# Redesigning a nanobody against a 4VR domain protein

The target is a 4-vinyl reductase (4VR) domain-containing protein from *Sorangium cellulosum*.

Target sequence: MRVAQYVAFRSGIEVRAANLQTLFAAPGRAYLPMIMKIMIKHGLHQLMAIDWLPMQLWLDAQREIADTIGEHTLFALGKKAPEVVAWPTGIDTIEAALASIDVAYHLNHRMDGEPMCDLRTGVMKEGIGHYRCRASGDRSIAVVCDTPYSTELERGLITGTARRLEPAAEVTLDETQPTRRRGGDSCTFLVRW

Starting nanobody, numbered sequentially along the chain: QVQLQESGGGLVQAGGSLRLSCAASGYTSGINWIGWYRQAPGKEREFVAAIFSSGVINYADSVKGRFTISRDNAKNTVYLQMNSLKPEDTAVYYCAARKLFLGALDYWGQGTQVTVSS

The predicted pose of the binder on its target:
Amino acid sequence: MRVAQYVAFRSGIEVRAANLQTLFAAPGRAYLPMIMKIMIKHGLHQLMAIDWLPMQLWLDAQREIADTIGEHTLFALGKKAPEVVAWPTGIDTIEAALASIDVAYHLNHRMDGEPMCDLRTGVMKEGIGHYRCRASGDRSIAVVCDTPYSTELERGLITGTARRLEPAAEVTLDETQPTRRRGGDSCTFLVRW
Amino acid sequence: QVQLQESGGGLVQAGGSLRLSCAASGYTSGINWIGWYRQAPGKEREFVAAIFSSGVINYADSVKGRFTISRDNAKNTVYLQMNSLKPEDTAVYYCAARKLFLGALDYWGQGTQVTVSS
Repeated sequence: MRVAQYVAFRSGIEVRAANLQTLFAAPGRAYLPMIMKIMIKHGLHQLMAIDWLPMQLWLDAQREIADTIGEHTLFALGKKAPEVVAWPTGIDTIEAALASIDVAYHLNHRMDGEPMCDLRTGVMKEGIGHYRCRASGDRSIAVVCDTPYSTELERGLITGTARRLEPAAEVTLDETQPTRRRGGDSCTFLVRW
Repeated sequence: QVQLQESGGGLVQAGGSLRLSCAASGYTSGINWIGWYRQAPGKEREFVAAIFSSGVINYADSVKGRFTISRDNAKNTVYLQMNSLKPEDTAVYYCAARKLFLGALDYWGQGTQVTVSS
């Protein structure tokens, strides 16, 4: 099935408000006032008062940020998120850090009020897509994403995550593979370090 | 790991002022925001104000213009200056802090009573 960018797979999918609160935690953001105006426009002004918000509202805000400010802003937002969160002990390799993205993604979403990941068992529910990692050679990992999120936000998140362990890591969108902005079901990001 | 201790609550007449303090201790590295929630009897806990590590501040609409949140980084203390108090501000005020991690980790103080009399 085709995965459209900025379109949630169905109604009833929600994202954890804490996941969006990272926007406020990063010091020195040049575009924060403009981003916040867009967030307010899309009904995202109550991030501190609620625990969960409709995923589609955040996707709509991402689309407007891309159209009005630019996709470079979404990359920067994605990159900052792993820089401002607390990381558990034991995630000490780039491979483990990248694999944790899919877990965090599922922990931060729910469908019809039910969490997408059971932290006790590690069982993930389907319906929101994945960040799937595969080894792709020496010091190289492919991350295949079939989520409805902005491609540049995803590339930023992968970049910030990788660079916590490997500061020289570079993350590129593999244009030889399908991309969601061109009607594909997924994007493939190549992480090299 | 993070401990939050409130002080400054009490009884005050309508129109008066109080200043709440929240001292944070323990492993405070990685706290993304510290703030205040309140709960009146028979009501759900509601957001009041928060200050982020970046310095960004959020207020609930019901307190904008009357309450001011501030931070003393040297003392790891967050203050809530409450002016023009109304009887509807009567509640237990809780200090809260959040670390953003695979989900969220929330820390709560014990609460301090604020009572605003007519």

All structures and outcomes here are computed predictions, and real binding may differ.

## 1. What does Val56Ala + Leu102Arg + Gly103Ala do?

Result: The mutant is a far poorer predicted binder and cannot be placed reliably on the target. In the starting design, our baseline, Val56 in the CDR2 loop touches target Phe24, while Leu102 in CDR3 meets target Pro88 and Ala104. Shrinking one and charging the other may spoil these nonpolar contacts.

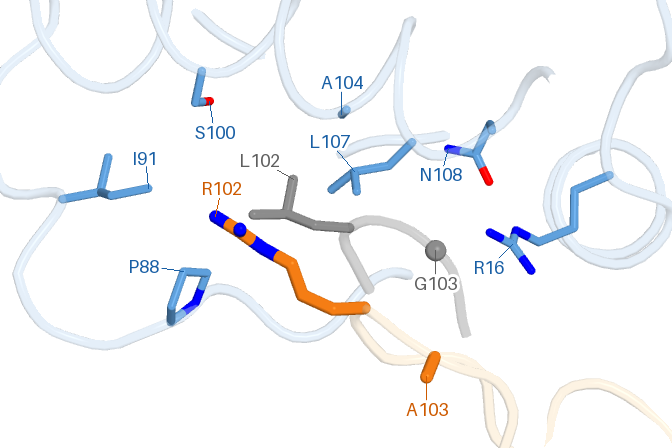
Leu102Arg and Gly103Ala near target Pro88, Ala104 and Asn108, with old side chains gray, new ones orange and target residues blue. Throughout, dashed lines are the polar contacts of just the one model drawn; the text goes by what most predictions agree on, which may be fewer bonds.

## 2. How does Phe52Ser + Val56Phe + Arg98Pro fare?

Result: This is a much poorer predicted binder, with an uncertain position. It removes the Phe52 ring from target Gln21, Phe24 and Met48, and proline cannot replace Arg98's hydrogen bond to target Gln21. Either loss could matter.

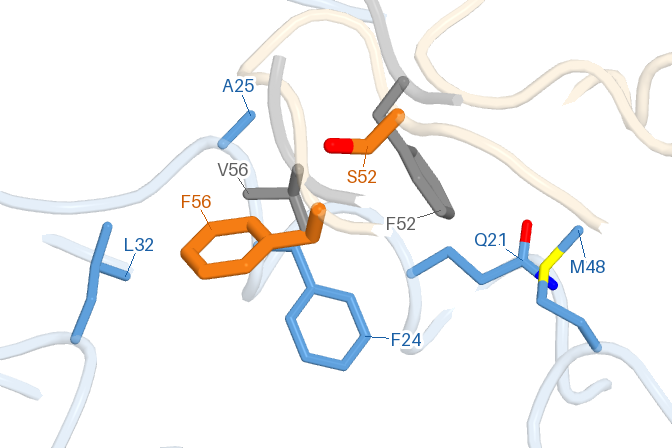
Val56Phe and Phe52Ser beside target Gln21, Phe24 and Met48.

## 3. What about Arg98Trp + Gly103Ile?

Result: The pair makes a far poorer predicted binder, without a dependable complex. Both substitutions add hydrophobic bulk to CDR3, and tryptophan may fail to reproduce arginine's hydrogen bond to target Gln21.

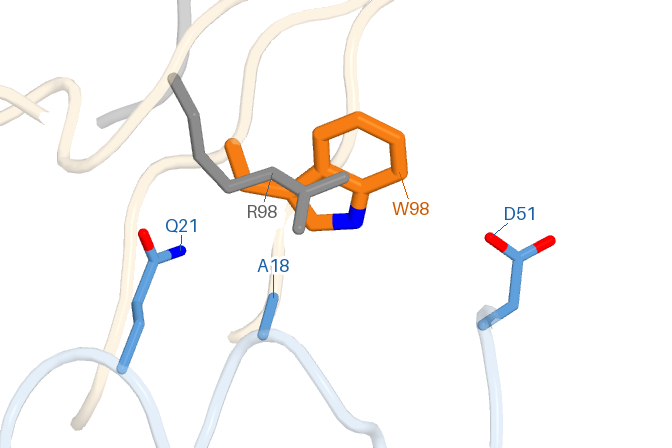
Arg98Trp near target Ala18, Gln21 and Asp51.

## 4. What follows from Ser54Phe + Asn58Ser?

Result: Again the mutant is a much poorer predicted binder, its placement unclear. In the baseline's CDR2, Ser54 hydrogen-bonds to the backbone of target Phe24, and Asn58 rests against target Met48. Phenylalanine lacks serine's hydroxyl, one possible cause.

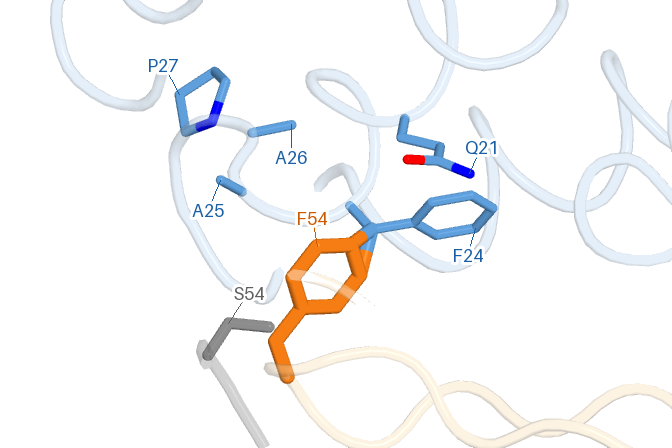
Ser54Phe beside target Phe24, Ala25 and Pro27.

## 5. How does Ser53Thr + Ser54Val + Leu100Val compare?

Result: It is a far poorer predicted binder and yields no trustworthy structure. The original serines hydrogen-bond to the target backbone at Ala25 and Phe24, while Leu100 nestles among target Ala18, Gln21, Thr22 and Val85. Losing a hydroxyl and shortening the leucine may both contribute.

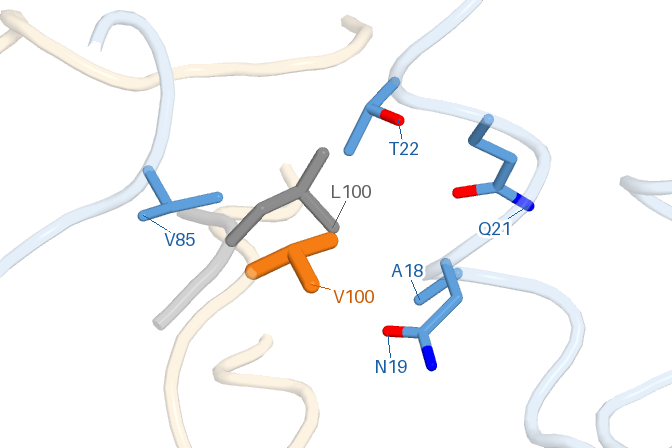
Leu100Val among target Ala18, Thr22 and Val85.

## 6. What happens with Ala50Leu?

Result: This substitution alone gives a much poorer predicted binder, with no clear docking position. Ala50 in CDR2 only grazes target Met48. Leucine may be too large there, though the contacts do not establish this.

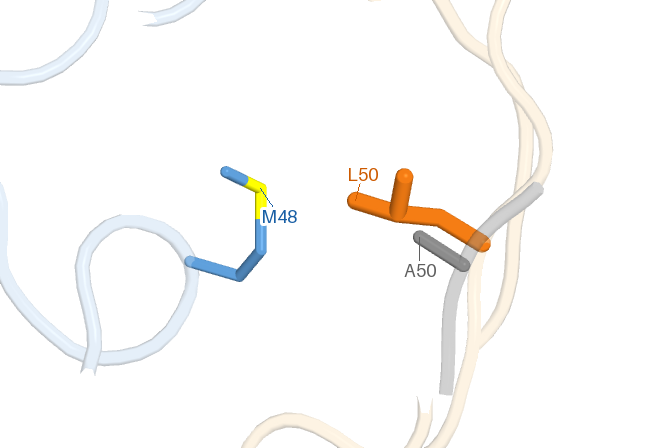
Ala50Leu next to target Met48.

## 7. What does Phe52Gln + Phe101Trp do?

Result: The mutant is a far poorer predicted binder, and its interface is unresolved. Polar glutamine replaces the ring facing target Phe24 and Met48, while tryptophan enlarges a CDR3 residue lying against target Ala86, Trp87 and Pro88. Either could disturb the fit.

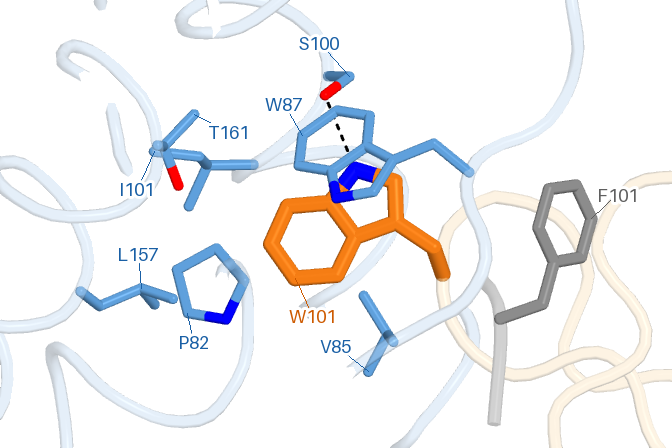
Phe101Trp near target Val85 and Trp87.

## 8. How does Asn32Phe fare?

Result: It is a better predicted binder and becomes the baseline. Asn32 in CDR1 touches target Ala25 and hydrogen-bonds to the backbone of target Val84, whereas phenylalanine lies against target Gln21, Thr22 and Val84. Nonpolar packing appears to outweigh the lost bond. Contacts also shift elsewhere, with binder Leu102 reaching target Leu107.

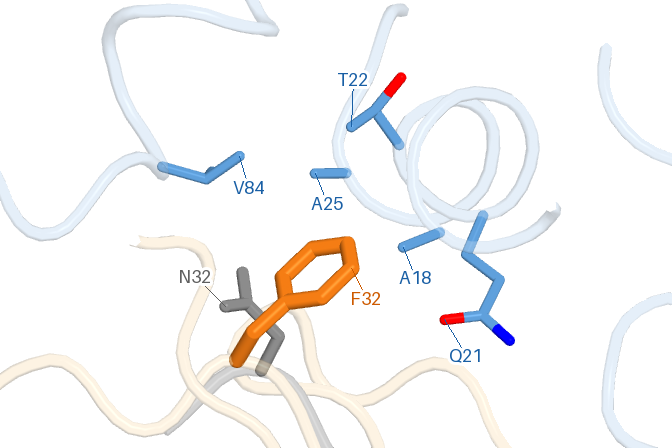
Asn32Phe among target Gln21, Thr22 and Val84.

## 9. What about Phe32Arg + Phe52Thr + Ser54Phe?

Result: A much poorer predicted binder emerges, with no reliable placement. It gives up two rings that contact target Gln21, plus the hydroxyl bonded to the backbone of target Phe24. Their separate effects are unknown.

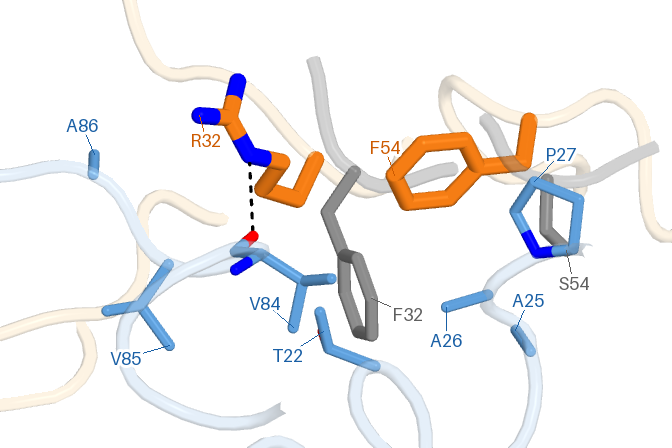
Phe32Arg and Ser54Phe near target Ala25, Pro27 and Val84.

## 10. What follows from Phe32Leu + Gly103Val?

Result: The pair gives a better predicted binder, and both substitutions carry forward. Leu32 keeps the contact with target Val84 but releases target Gln21 and Thr22. Where glycine only brushes the surface, Val103 meets Leu107 on a target helix. This comparison cannot assign credit to either.

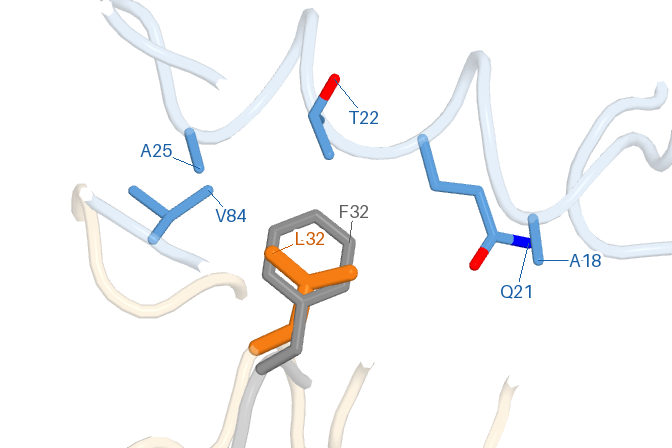
Phe32Leu beside target Gln21, Thr22 and Val84.

## 11. How does Asn58Phe + Leu100Ile + Phe101Ile compare?

Result: This mutant is a better predicted binder and takes over as the baseline. Phe58 keeps target Phe24 and Met48 and adds Met36 and Leu47, a hydrophobic patch that plausibly suits a ring better than an amide.

In CDR3, Ile100 retains the backbone hydrogen bond with target Ala86 and gains target Ala18. Ile101 stays on target Pro88 but trades target Val85, Trp87 and Ile91 for Ala86. Any of the three could drive the gain.

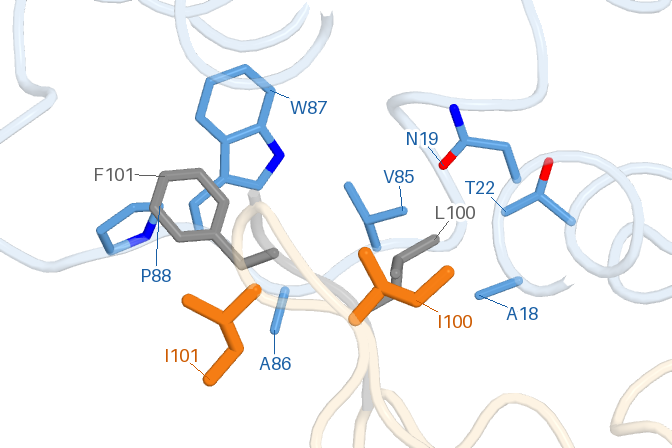
Phe101Ile and Leu100Ile near target Ala18, Ala86 and Pro88.

## 12. What happens with Val56Phe?

Result: It is a comparable predicted binder, so the baseline keeps valine. Both side chains touch target Phe24, and the larger ring finds no new partner.

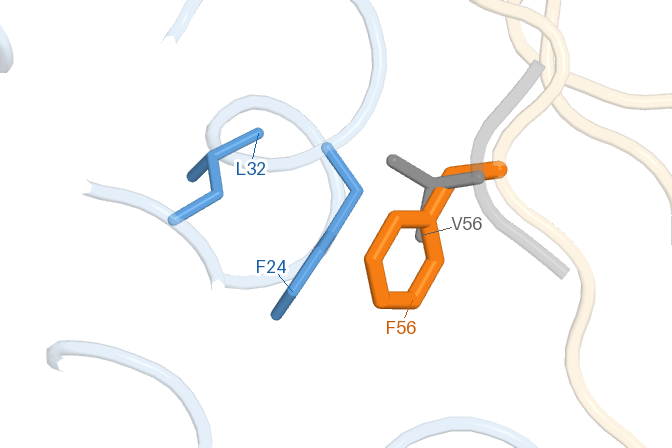
Val56Phe beside target Phe24 and Leu32.

## 13. What does Phe58Asn + Ile100Lys do?

Result: Together they make a far poorer predicted binder. Asn58 retains only Met48 of the target's hydrophobic patch. Lys100 gains a hydrogen bond to target Asn19, and binder Arg98 forms a salt bridge with target Asp51. These apparently cannot offset the lost packing, the charge beside target Val85, or both.

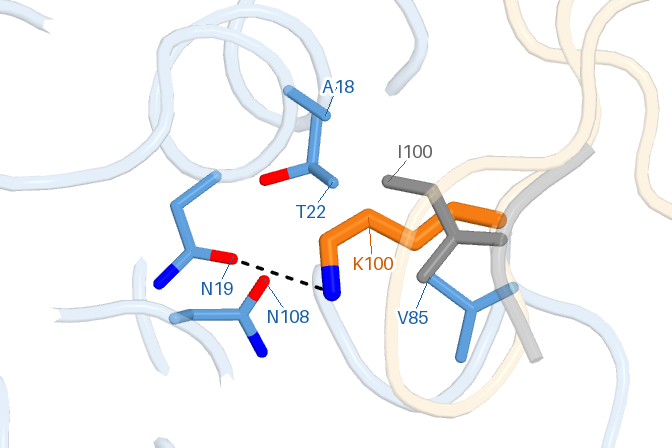
Ile100Lys among target Ala18, Asn19 and Val85.

## 14. How does Leu32Ile + Phe52Met + Phe58Trp fare?

Result: The mutant is a poorer predicted binder. Trp58 adds target His45, but Ile32 loses target Thr22, Met52 loses target Met48, and binder Val56 leaves target Phe24. All three replacements are hydrophobic, suggesting that shape matters too.

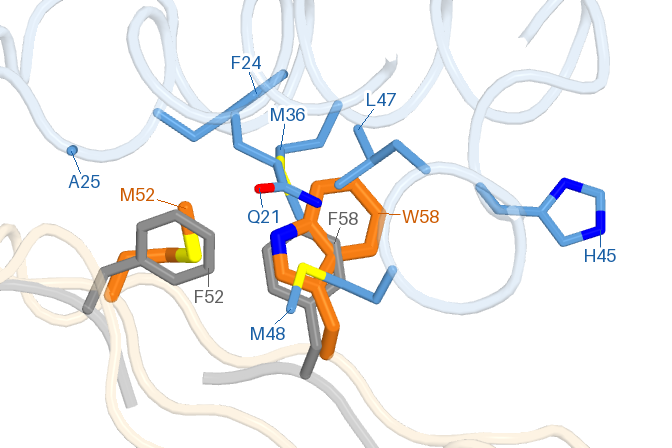
Phe58Trp and Phe52Met near target Phe24, His45 and Met48.

## 15. What about Val103Gly?

Result: The reversion is about as good a predicted binder, and the baseline stands. Glycine largely lets go of target Leu107, while binder Arg98 gains a salt bridge with target Asp51. Valine's packing seems dispensable in this background.

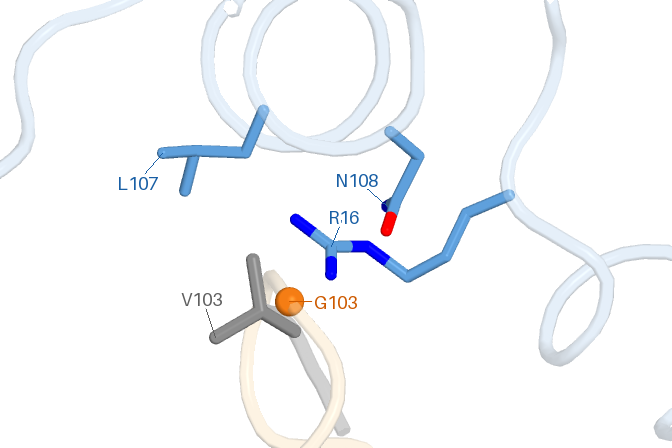
Val103Gly beside target Arg16, Leu107 and Asn108.

## What this target wants from a binder

The best design is mutant 11, a far better predicted binder than the start, with a confidently modelled interface. It carries Asn32Leu + Asn58Phe + Leu100Ile + Phe101Ile + Gly103Val.

Final sequence: QVQLQESGGGLVQAGGSLRLSCAASGYTSGILWIGWYRQAPGKEREFVAAIFSSGVIFYADSVKGRFTISRDNAKNTVYLQMNSLKPEDTAVYYCAARKIILVALDYWGQGTQVTVSS

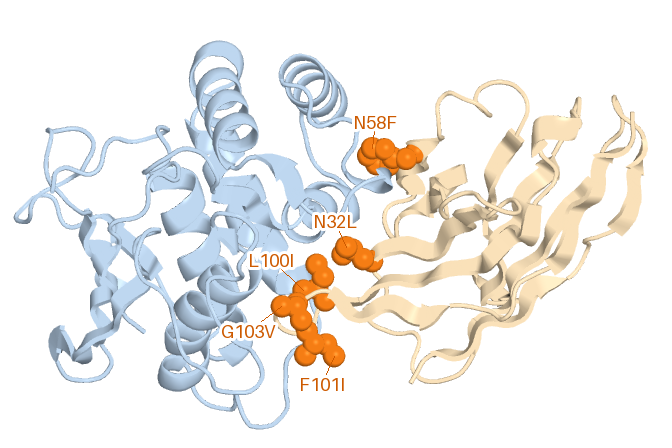
The final complex, with the target pale blue, the binder pale orange and substituted side chains as orange spheres.

The predictions favor well-fitted hydrophobic side chains across the binder's three loops: leucine at 32 against target Val84, phenylalanines at 52 and 58 around target Phe24 and Met48, and Ile100, Ile101 and Leu102 along the target's Val85 to Pro88 loop. Binder positions 56 and 103 allow some variation in size.

The favored designs also preserve hydrogen bonds, from binder Trp33 and Arg98 to target Gln21, and from binder Tyr37, Ser53 and Ser54 to the target backbone.

On the binder, the predictions argue most directly against leucine at 50. They also discourage replacing Phe52, Ser54 or Arg98, or putting positive charge at 32, 100 or 102, although those changes appear only in combinations.